# Designing an antibody Fv against Holliday junction resolvase

How does an antibody grip a surface crowded with lysine and arginine? This site on Holliday junction resolvase, an enzyme that cuts four-way DNA junctions, presents long, flexible side chains with charged tips and hydrocarbon stems. All structures and changes in binding described here come from computation, not measurement.

Target: MKTRSAKNKGKRLQNSVRDILLETFKDQLEPDDIKSTTMGESGEDIQLSPAARKLIPYAFECKNHEKLNIWSALEQAESNSEKGKPVLIFKRNRSKTYAVLEINDFIDLIK

Starting Fv: VH: EVQLVESGGGLVQPGGSLRLSCAASGFPLYDYAISWVRQAPGKGLEWVASIEGWDGYTDYADSVKGRFTISADTSKNTAYLQMNSLRAEDTAVYYCARHEPVGRGIGLWGQGTLVTVSS VL: DIQMTQSPSSLSASVGDRVTITCRASQDIIDALAWYQQKPGKAPKLLIYSASNLASGVPSRFSGSGSGTDFTLTISSLQPEDFATYYCQQDYDEVITFGQGTKVEIK

Predicted structure:
């Protein structure tokens, strides 16, 4: 069972990702186009409207843990990715936030 | 040549305010988390506050919430601790300290600056 | 908050002695535990991170062990420069806490 601190950390990370996306696409999208999923609910951690999905073809899984089972996190990201390419977003206390992509999805961004 | 240097300590009356500075050199503050850790005379270490240089994310000890504010100016490579509503129990040496990446502990410490809160 | 309790609060030892200091967390912190050394008038110095990893430049006579709630710092053969106060610190929670310290004195 997760502590109250662990749930707060996860929510803060999801909200941070939502806010980064909203700021990045502020000229094309409205605040209601990108939402953070309520903690404990199934599905993607970031909810995208059809308009947002066209610009952001990704399904986000957010993990904010001191110890991460990366394979379990990747399996969860892939199982929740019916509408977009899976991306795992993760951090731990006092570390930067990182995105993990399947290698070919990453190569597609830089070619 | 990598170092942290605290300044701004001194004598202040209860209820007063003081701002501490932590100047970083030899590394970009943007890449690290910084903490303030204090030590009352003859006592142990107490964490006060932390800030992540790259995004400004902060955390505070309950004993200082609402009274102290940590901030960073990455263009000046300096972190700050604004201390308001000071109490006698805030009397301590205040260390500025850098967290090493990926949970590798607090590896770089300044030499501290003394704050005395006394009538 | 996660409380960190060190034992003993002080000890006396001779050069060459094996010294053991313990630290107990009030809840499971896995291995999110660091040890620091502090000499009078000086800033703390990191010795051990993640319960058992030796920080850069720290002599191999220092070692850490444990996981969960019970942790140990060991100095295998005490040297004159090791007389200091030692602190454990958890970094499992966003709120950082230190143990109360263990003073190692010359016998």
């Amino acid at each position: 069972m997760k502590t109250r601190s662990a749930k707060n950390k996860g929510k803060r990370l999801q909200n941070s990702v939502r806010d980064i996306l909203l700021e990045t696409f502020k000229d094309q999208l409205e605040p209601d186009d990108i939402k953070s999923t309520t903690m404990g609910e199934s599905g993607e951690d970031i909810q995208l409207s059809p308009a947002a999905r066209k610009l952001i073809p990704y399904a986000f899984e957010c993990k904010n843990h001191e110890k991460l089972n990366i394979w379990s996190a990747l399996e969860q990201a892939e199982s929740n990715s019916e509408k977009g390419k899976p991306v795992l977003i993760f951090k731990r206390n006092r570390s930067k936030t990182y995105a993990v992509l399947e290698i070919n999805d990453f190569i597609d961004l830089i070619k | 040549e990598v170092q942290l240097v605290e300044s701004g300590g001194g004598l202040v009356q209860p209820g007063g305010s003081l701002r501490l500075s932590c100047a970083a050199s030899g590394f970009p503050l943007y890449d690290y988390a910084i903490s303030w850790v204090r030590q009352a005379p003859g006592k142990g270490l107490e964490w006060v506050a932390s800030i992540e240089g790259w995004d400004g994310y902060t955390d505070y000890a309950d004993s200082v919430k609402g009274r102290f504010t940590i901030s960073a100016d990455t263009s000046k490579n300096t972190a700050y601790l604004q201390m308001n509503s000071l109490r006698a129990e805030d009397t301590a040496v205040y260390y500025c300290a850098r967290h090493e990446p990926v949970g590798r502990g607090i590896g770089l410490w300044g030499q501290g600056t003394l704050v005395t809160v006394s009538s | 908050d996660i409380q960190m309790t060190q034992s003993p609060s002080s000890l006396s030892a001779s050069v060459g002695d094996r010294v053991t200091i313990t630290c107990r967390a009030s809840q499971d912190i896995i291995d999110a535990l660091a040890w620091y050394q502090q000499k009078p008038g000086k800033a703390p110095k990191l010795l051990i991170y993640s319960a058992s990893n030796l920080a850069s430049g720290v002599p191999s006579r220092f070692s850490g062990s444990g996981s969960g709630t019970d942790f140990t710092l060991t100095i295998s053969s005490l040297q004159p420069e090791d007389f200091a106060t030692y602190y454990c610190q958890q970094d499992y929670d966003e709120v950082i806490t230190f143990g109360q310290g263990t003073k190692v004195e010359i016998k």

Binder residues are marked HC (heavy chain) or LC (light chain) and numbered sequentially along each chain; unmarked residues belong to the target. The parent sequence is the best design so far.

Initially, HC A33, E52, W54 and H99 and LC D91 and I96 surround target R94. Nearby salt bridges join HC D31 to K96, HC E52 to K91, LC D31 to K67, and both HC D59 and LC E94 to R12.

1. How does the variant with HC E52W and HC V102Q stack up against the parent sequence? Result: Behind it in predicted binding, so it is dropped. HC E52 pairs with K91 and rests against R94, while HC V102 only grazes R92. The variant cannot be placed reliably. Trading a salt bridge for a bulky ring may be the cost, but neither substitution is tested alone.

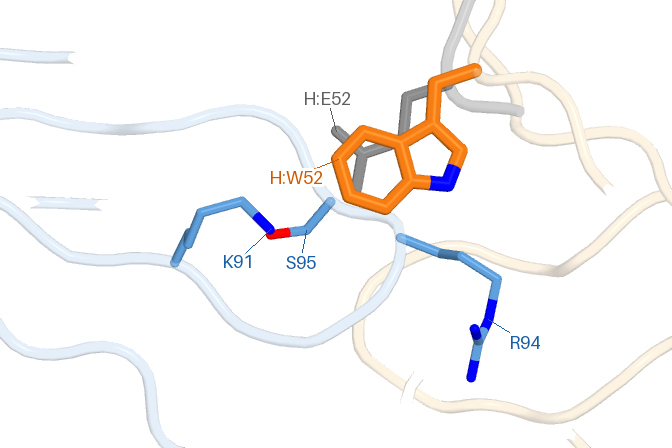
HC E52W near target K91, R94 and S95, with the old side chain gray, the new one orange and target residues blue. The close-ups each come from a single predicted structure, whose polar contacts are dashed; only those that persist from model to model count as bonds in the text.

2. Does LC A32R leave affinity unchanged? Result: No, predicted affinity increases, and this becomes the parent sequence. Alanine makes no lasting contact, whereas arginine lies against E66 and forms a salt bridge with it. Reaching this acid plausibly outweighs having R92 nearby. Elsewhere, HC D31 settles against K96, LC I30 meets E66 and HC V102 gains a backbone hydrogen bond with R92, while LC D31 loses its bridge to K67 and LC D93 its bond to S5.

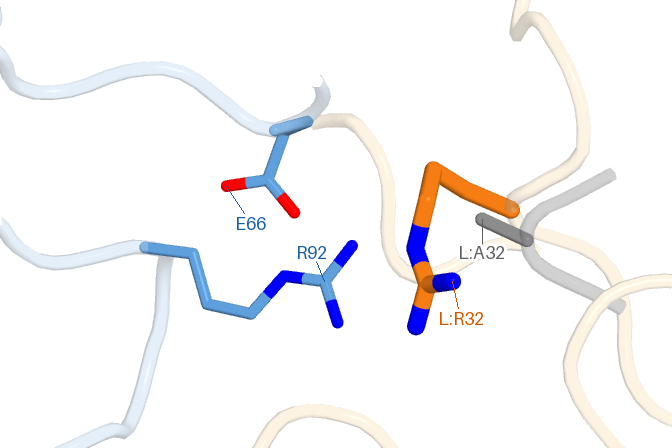
LC A32R with target E66 and R92.

3. True or false: HC D31Q with LC I30R strengthens binding. Result: False; predicted binding gets far weaker, and the pair is discarded. In the parent sequence, HC D31 pairs with K96 and LC I30 touches E66 and K67. No dependable bound structure emerges for the variant, so repulsion between the new arginine and K67 is only a possibility.

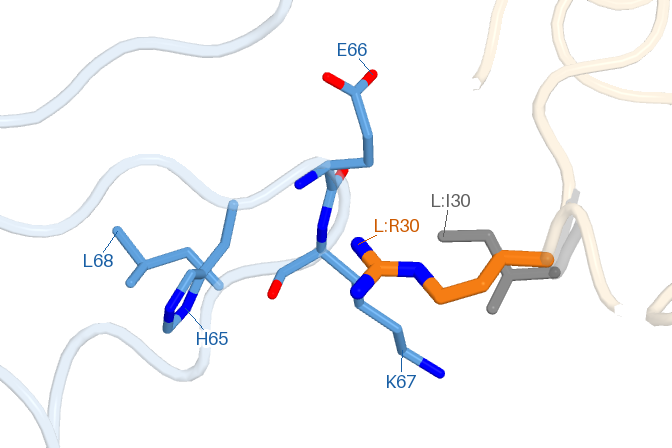
LC I30R laid onto the parent's pose, beside target H65, E66, K67 and L68.

4. True or false: HC Y57R, LC Y92F and LC V95D together would favor binding. Result: False; modelled binding is about the same, and the parent sequence stays. HC R57 exchanges packing against R12 for a like-charge encounter. LC F92 keeps the E66 contact and backbone hydrogen bond with N93, neither of which needs a hydroxyl. LC D95 gives up only a faint touch on R4.

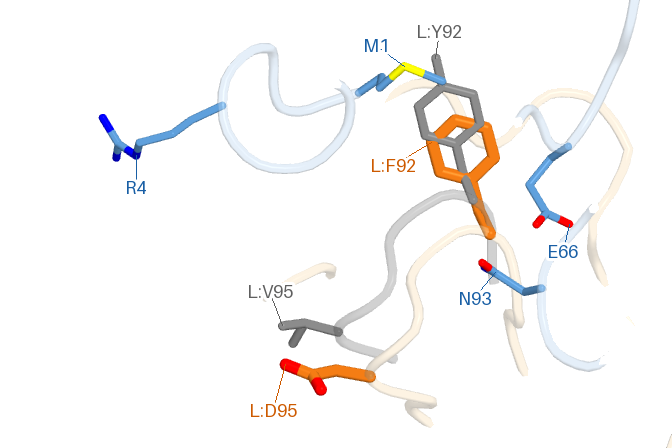
LC Y92F and LC V95D with target M1, R4, E66 and N93.

5. Does HC Y57R alone confer improved recognition? Result: No; predicted recognition is unaffected, and the substitution is not kept. Arginine lies against R12 as tyrosine does, but brings positive charge near R12 and K91. HC D59 regains a salt bridge with R12, which may compensate.

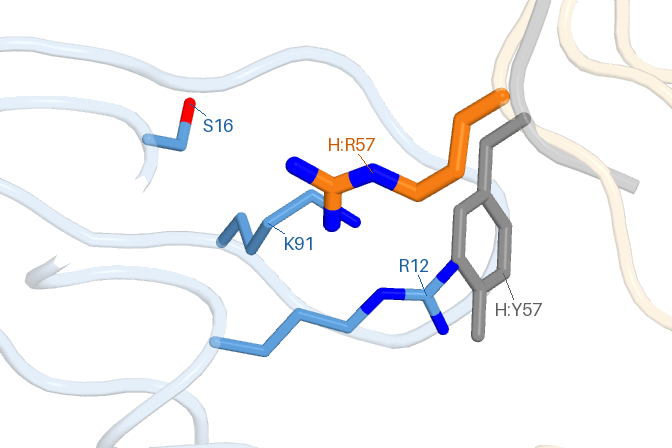
HC Y57R with target R12, S16 and K91.

6. In which direction, if any, does LC I96Q move binding? Result: No directional change is predicted, so isoleucine stays. Both side chains rest against R94, suggesting that this contact tolerates a neutral polar group.

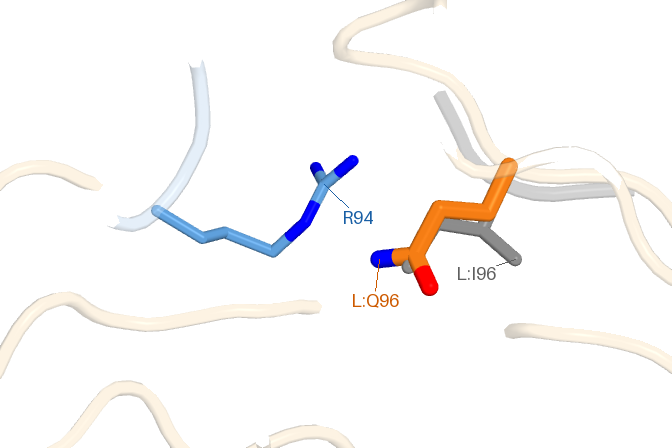
LC I96Q with target R94.

7. How does the variant with HC D31S, LC I30L and LC Y92K compare with the parent sequence? Result: Roughly level in computed binding, and it is not adopted. HC S31 loses the K96 salt bridge, while LC L30 and LC K92 preserve their predecessors' contacts. The binder shifts and LC R32 comes against R92, so the lost bridge may be either dispensable or offset.

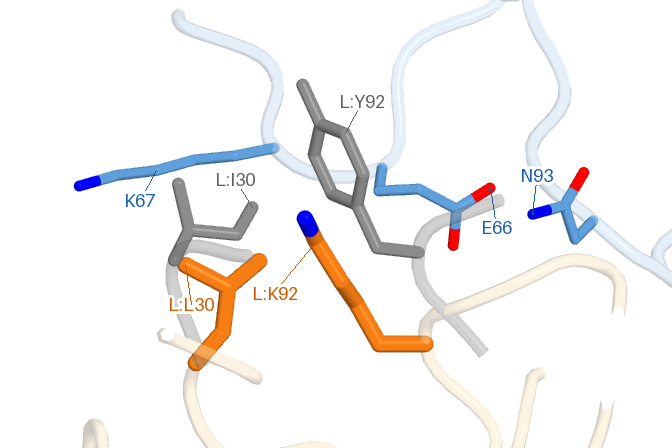
LC Y92K and LC I30L with target E66, K67 and N93.

8. Does HC W54D leave affinity intact? Result: No, predicted affinity drops sharply, and tryptophan stays. Its ring spreads across R94, S95 and K96, whereas the aspartate variant finds no convincing placement. A complementary charge apparently cannot replace that broad surface.

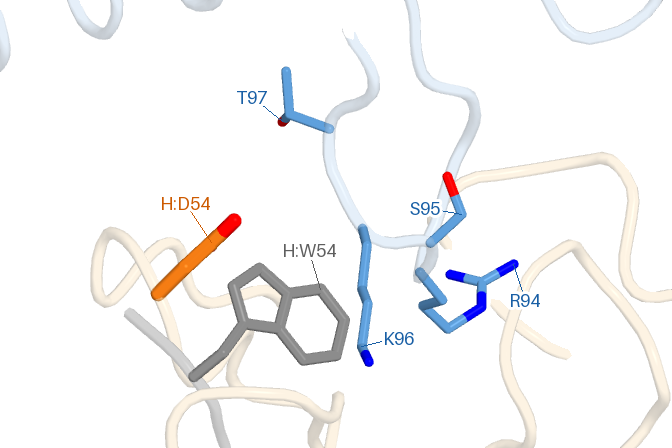
HC W54D with target R94, S95, K96 and T97.

9. True or false: HC G53P with HC H99W strengthens binding. Result: True, predicted binding improves, and both join the parent sequence. HC position 53 makes no persistent target contact before or after, and HC W99 lies against R94 as histidine does. The contacts alone do not explain the gain. A larger ring might cover R94 better, or proline might stiffen its loop.

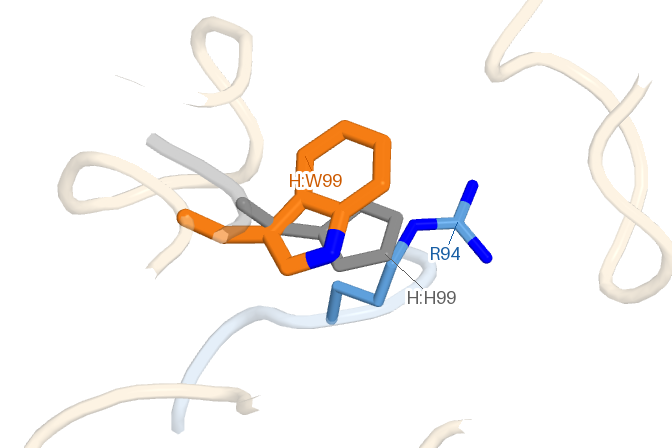
HC H99W with target R94.

10. True or false: relative to the parent sequence, HC W54Y would favor binding. Result: False; binding is expected to be unaffected, and tryptophan is retained. Tyrosine still covers S95 and K96 and hydrogen-bonds to the backbone of R94 and S95. Unlike aspartate, another aromatic ring seems able to do this job.

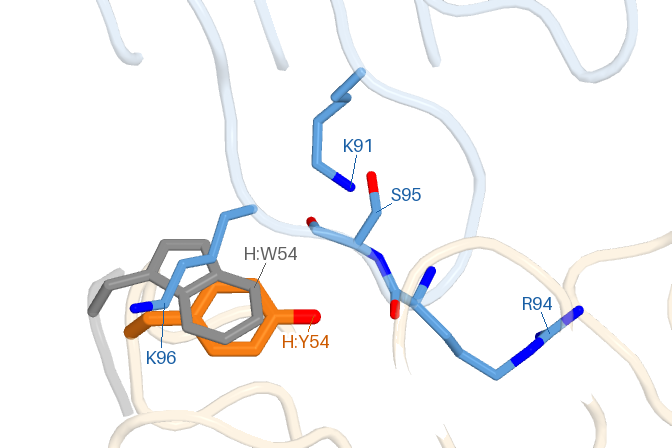
HC W54Y with target K91, R94, S95 and K96.

11. Do LC D93Y and LC I96W confer improved recognition? Result: No, predicted recognition worsens greatly, and both are rejected. In the parent sequence, LC D93 makes a backbone hydrogen bond with R94 and LC I96 sits against that same arginine. The variant's placement is uncertain; two large rings may overcrowd the space around R94.

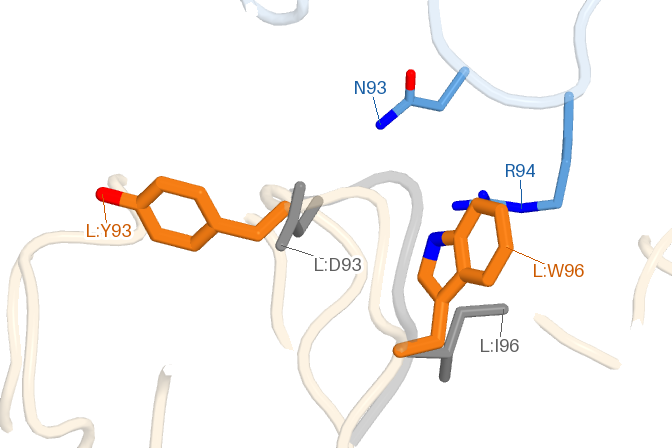
LC D93Y and LC I96W with target N93 and R94.

12. Which way, if at all, does binding move with LC I96V? Result: Neither way in the prediction, so the parent sequence stands. The shorter valine hardly reaches R94, suggesting that close packing from this position contributes little.

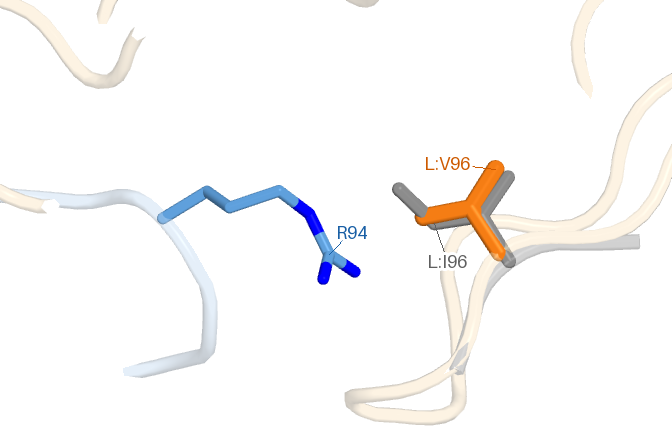
LC I96V with target R94.

13. How does the variant with HC P101K, HC V102Y and HC R104K stack up? Result: Ahead in predicted binding, and all three are carried forward. HC positions 101 and 104 have no stable target contact in either design. HC Y102 merely brushes R92 and Y98, losing valine's backbone hydrogen bond with R92, and LC E94 loses its own with R94. These contacts leave the improvement unexplained.

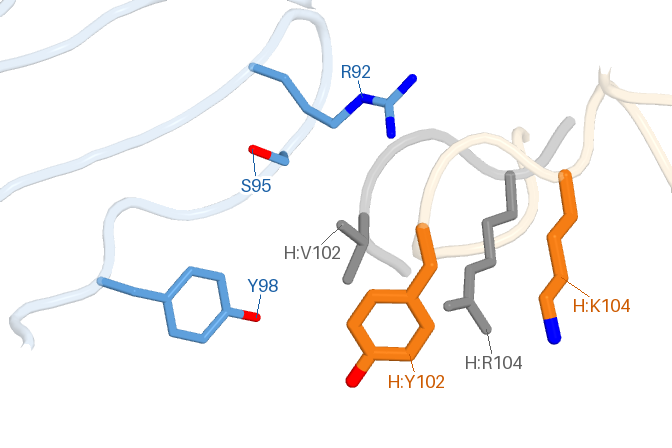
HC V102Y and HC R104K with target R92, S95 and Y98.

14. Do HC W54L, LC D93S and LC E94Y leave affinity intact? Result: No, computed affinity falls steeply, and none is kept. HC L54 holds K96 but releases R94 and S95. LC S93 loses the backbone bond with R94. LC Y94 gives up K9 and the R12 salt bridge for contacts with N93 and R94. The binder also shifts, bringing HC K101 near the like-charged K96. Any of these changes could contribute.

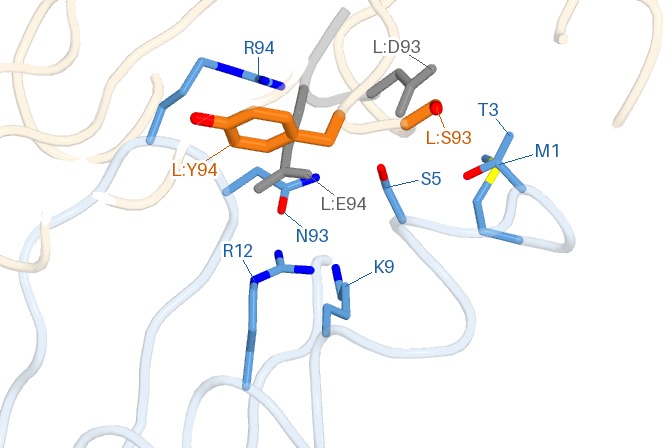
LC E94Y and LC D93S with target residues including K9, R12, N93 and R94.

15. True or false: HC Y30N strengthens binding. Result: False; predicted binding is essentially unchanged, and tyrosine stays. Either residue only skims K96, as befits a position at the rim of the interface.

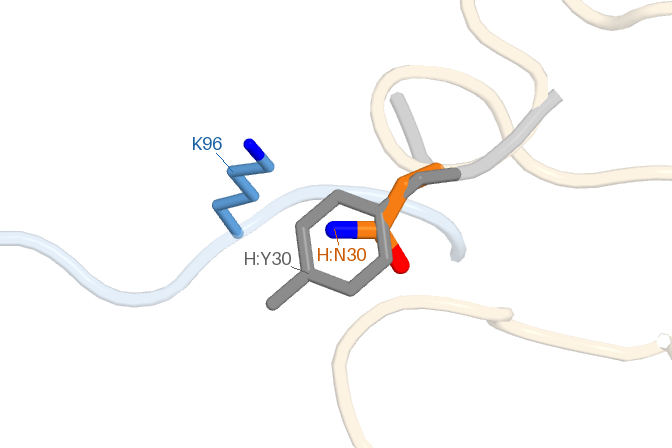
HC Y30N with target K96.

16. True or false: LC R32Y with LC I96D would favor binding. Result: False; the pair is predicted to disfavor it strongly and is set aside. LC Y32 touches E66, K67 and R92 and bonds to the target backbone, but forfeits the E66 salt bridge. LC D96 gains a bridge to R94, yet LC D91 and LC D93 lose their backbone bonds with it. The cost may lie in the lost E66 pairing or in burying an acid where isoleucine, glutamine and valine are tolerated.

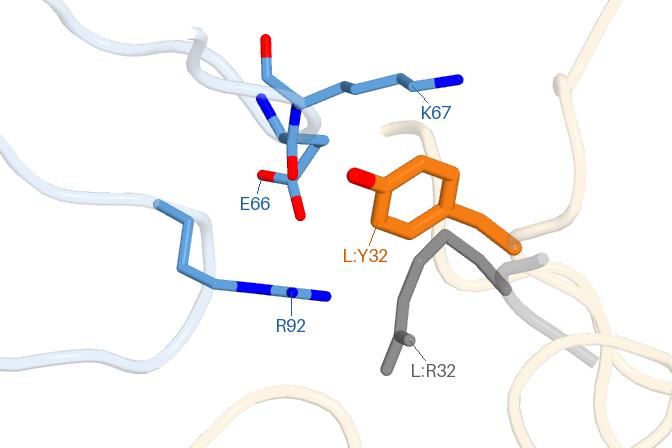
LC R32Y with target E66, K67 and R92.

17. Does LC D91W confer improved recognition? Result: No, modelled recognition is far worse, so aspartate remains. Tryptophan keeps the backbone bond with R94 and removes a like charge near E66. LC I30 loses contact with E66, though two hydrogen bonds appear elsewhere. This scarcely explains so large a drop; perhaps the space beside R94 needs a small or acidic side chain.

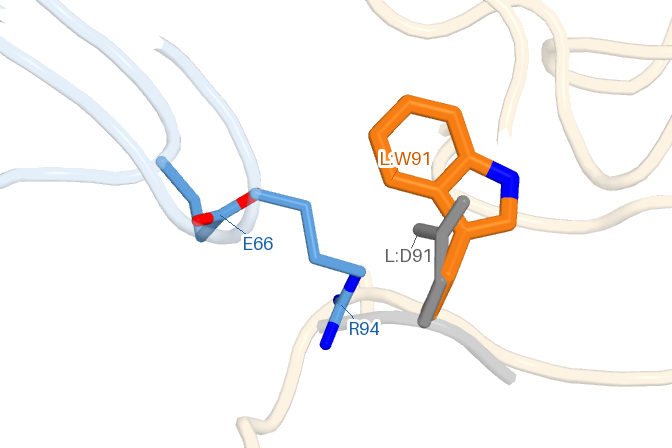
LC D91W with target E66 and R94.

The best design is variant 13, carrying LC A32R and HC G53P, H99W, P101K, V102Y and R104K. It is predicted to bind far better than the starting Fv, with moderate confidence in the modelled interface.

Final Fv: VH: EVQLVESGGGLVQPGGSLRLSCAASGFPLYDYAISWVRQAPGKGLEWVASIEPWDGYTDYADSVKGRFTISADTSKNTAYLQMNSLRAEDTAVYYCARWEKYGKGIGLWGQGTLVTVSS VL: DIQMTQSPSSLSASVGDRVTITCRASQDIIDRLAWYQQKPGKAPKLLIYSASNLASGVPSRFSGSGSGTDFTLTISSLQPEDFATYYCQQDYDEVITFGQGTKVEIK

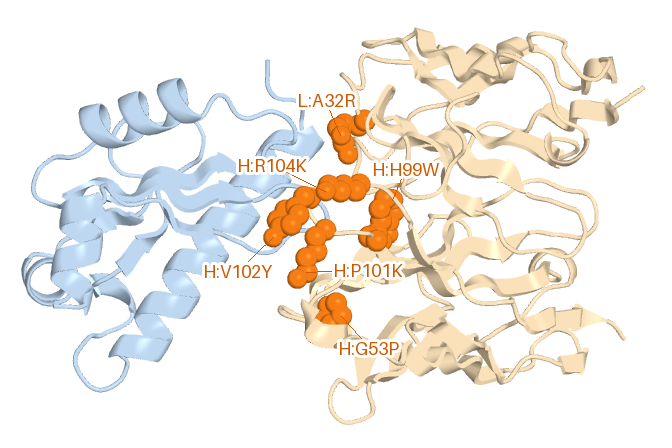
The final complex, with the target pale blue, the binder pale orange and side chains that differ from the start as orange spheres.

The predictions favor a binder that encloses target R94, using HC A33, E52, W54 and W99 and LC I96 for packing and LC D91 and D93 for backbone hydrogen bonds. HC position 54 does best with an aromatic ring, while LC position 96 accepts modest, uncharged side chains. Around this core, the favored design matches charges locally: arginine at LC position 32 faces E66, and glutamates at HC position 52 and LC position 94 face K91 and R12, although neither acid is tested alone. HC positions 30 and 57 and LC position 92 are more forgiving.

The predictions argue against removing the ring at HC position 54, placing tryptophan at LC position 91, or putting large rings at LC positions 93 and 96 together. Nor do they support adding acids simply because the target is basic, since no variant with a new aspartate comes out ahead.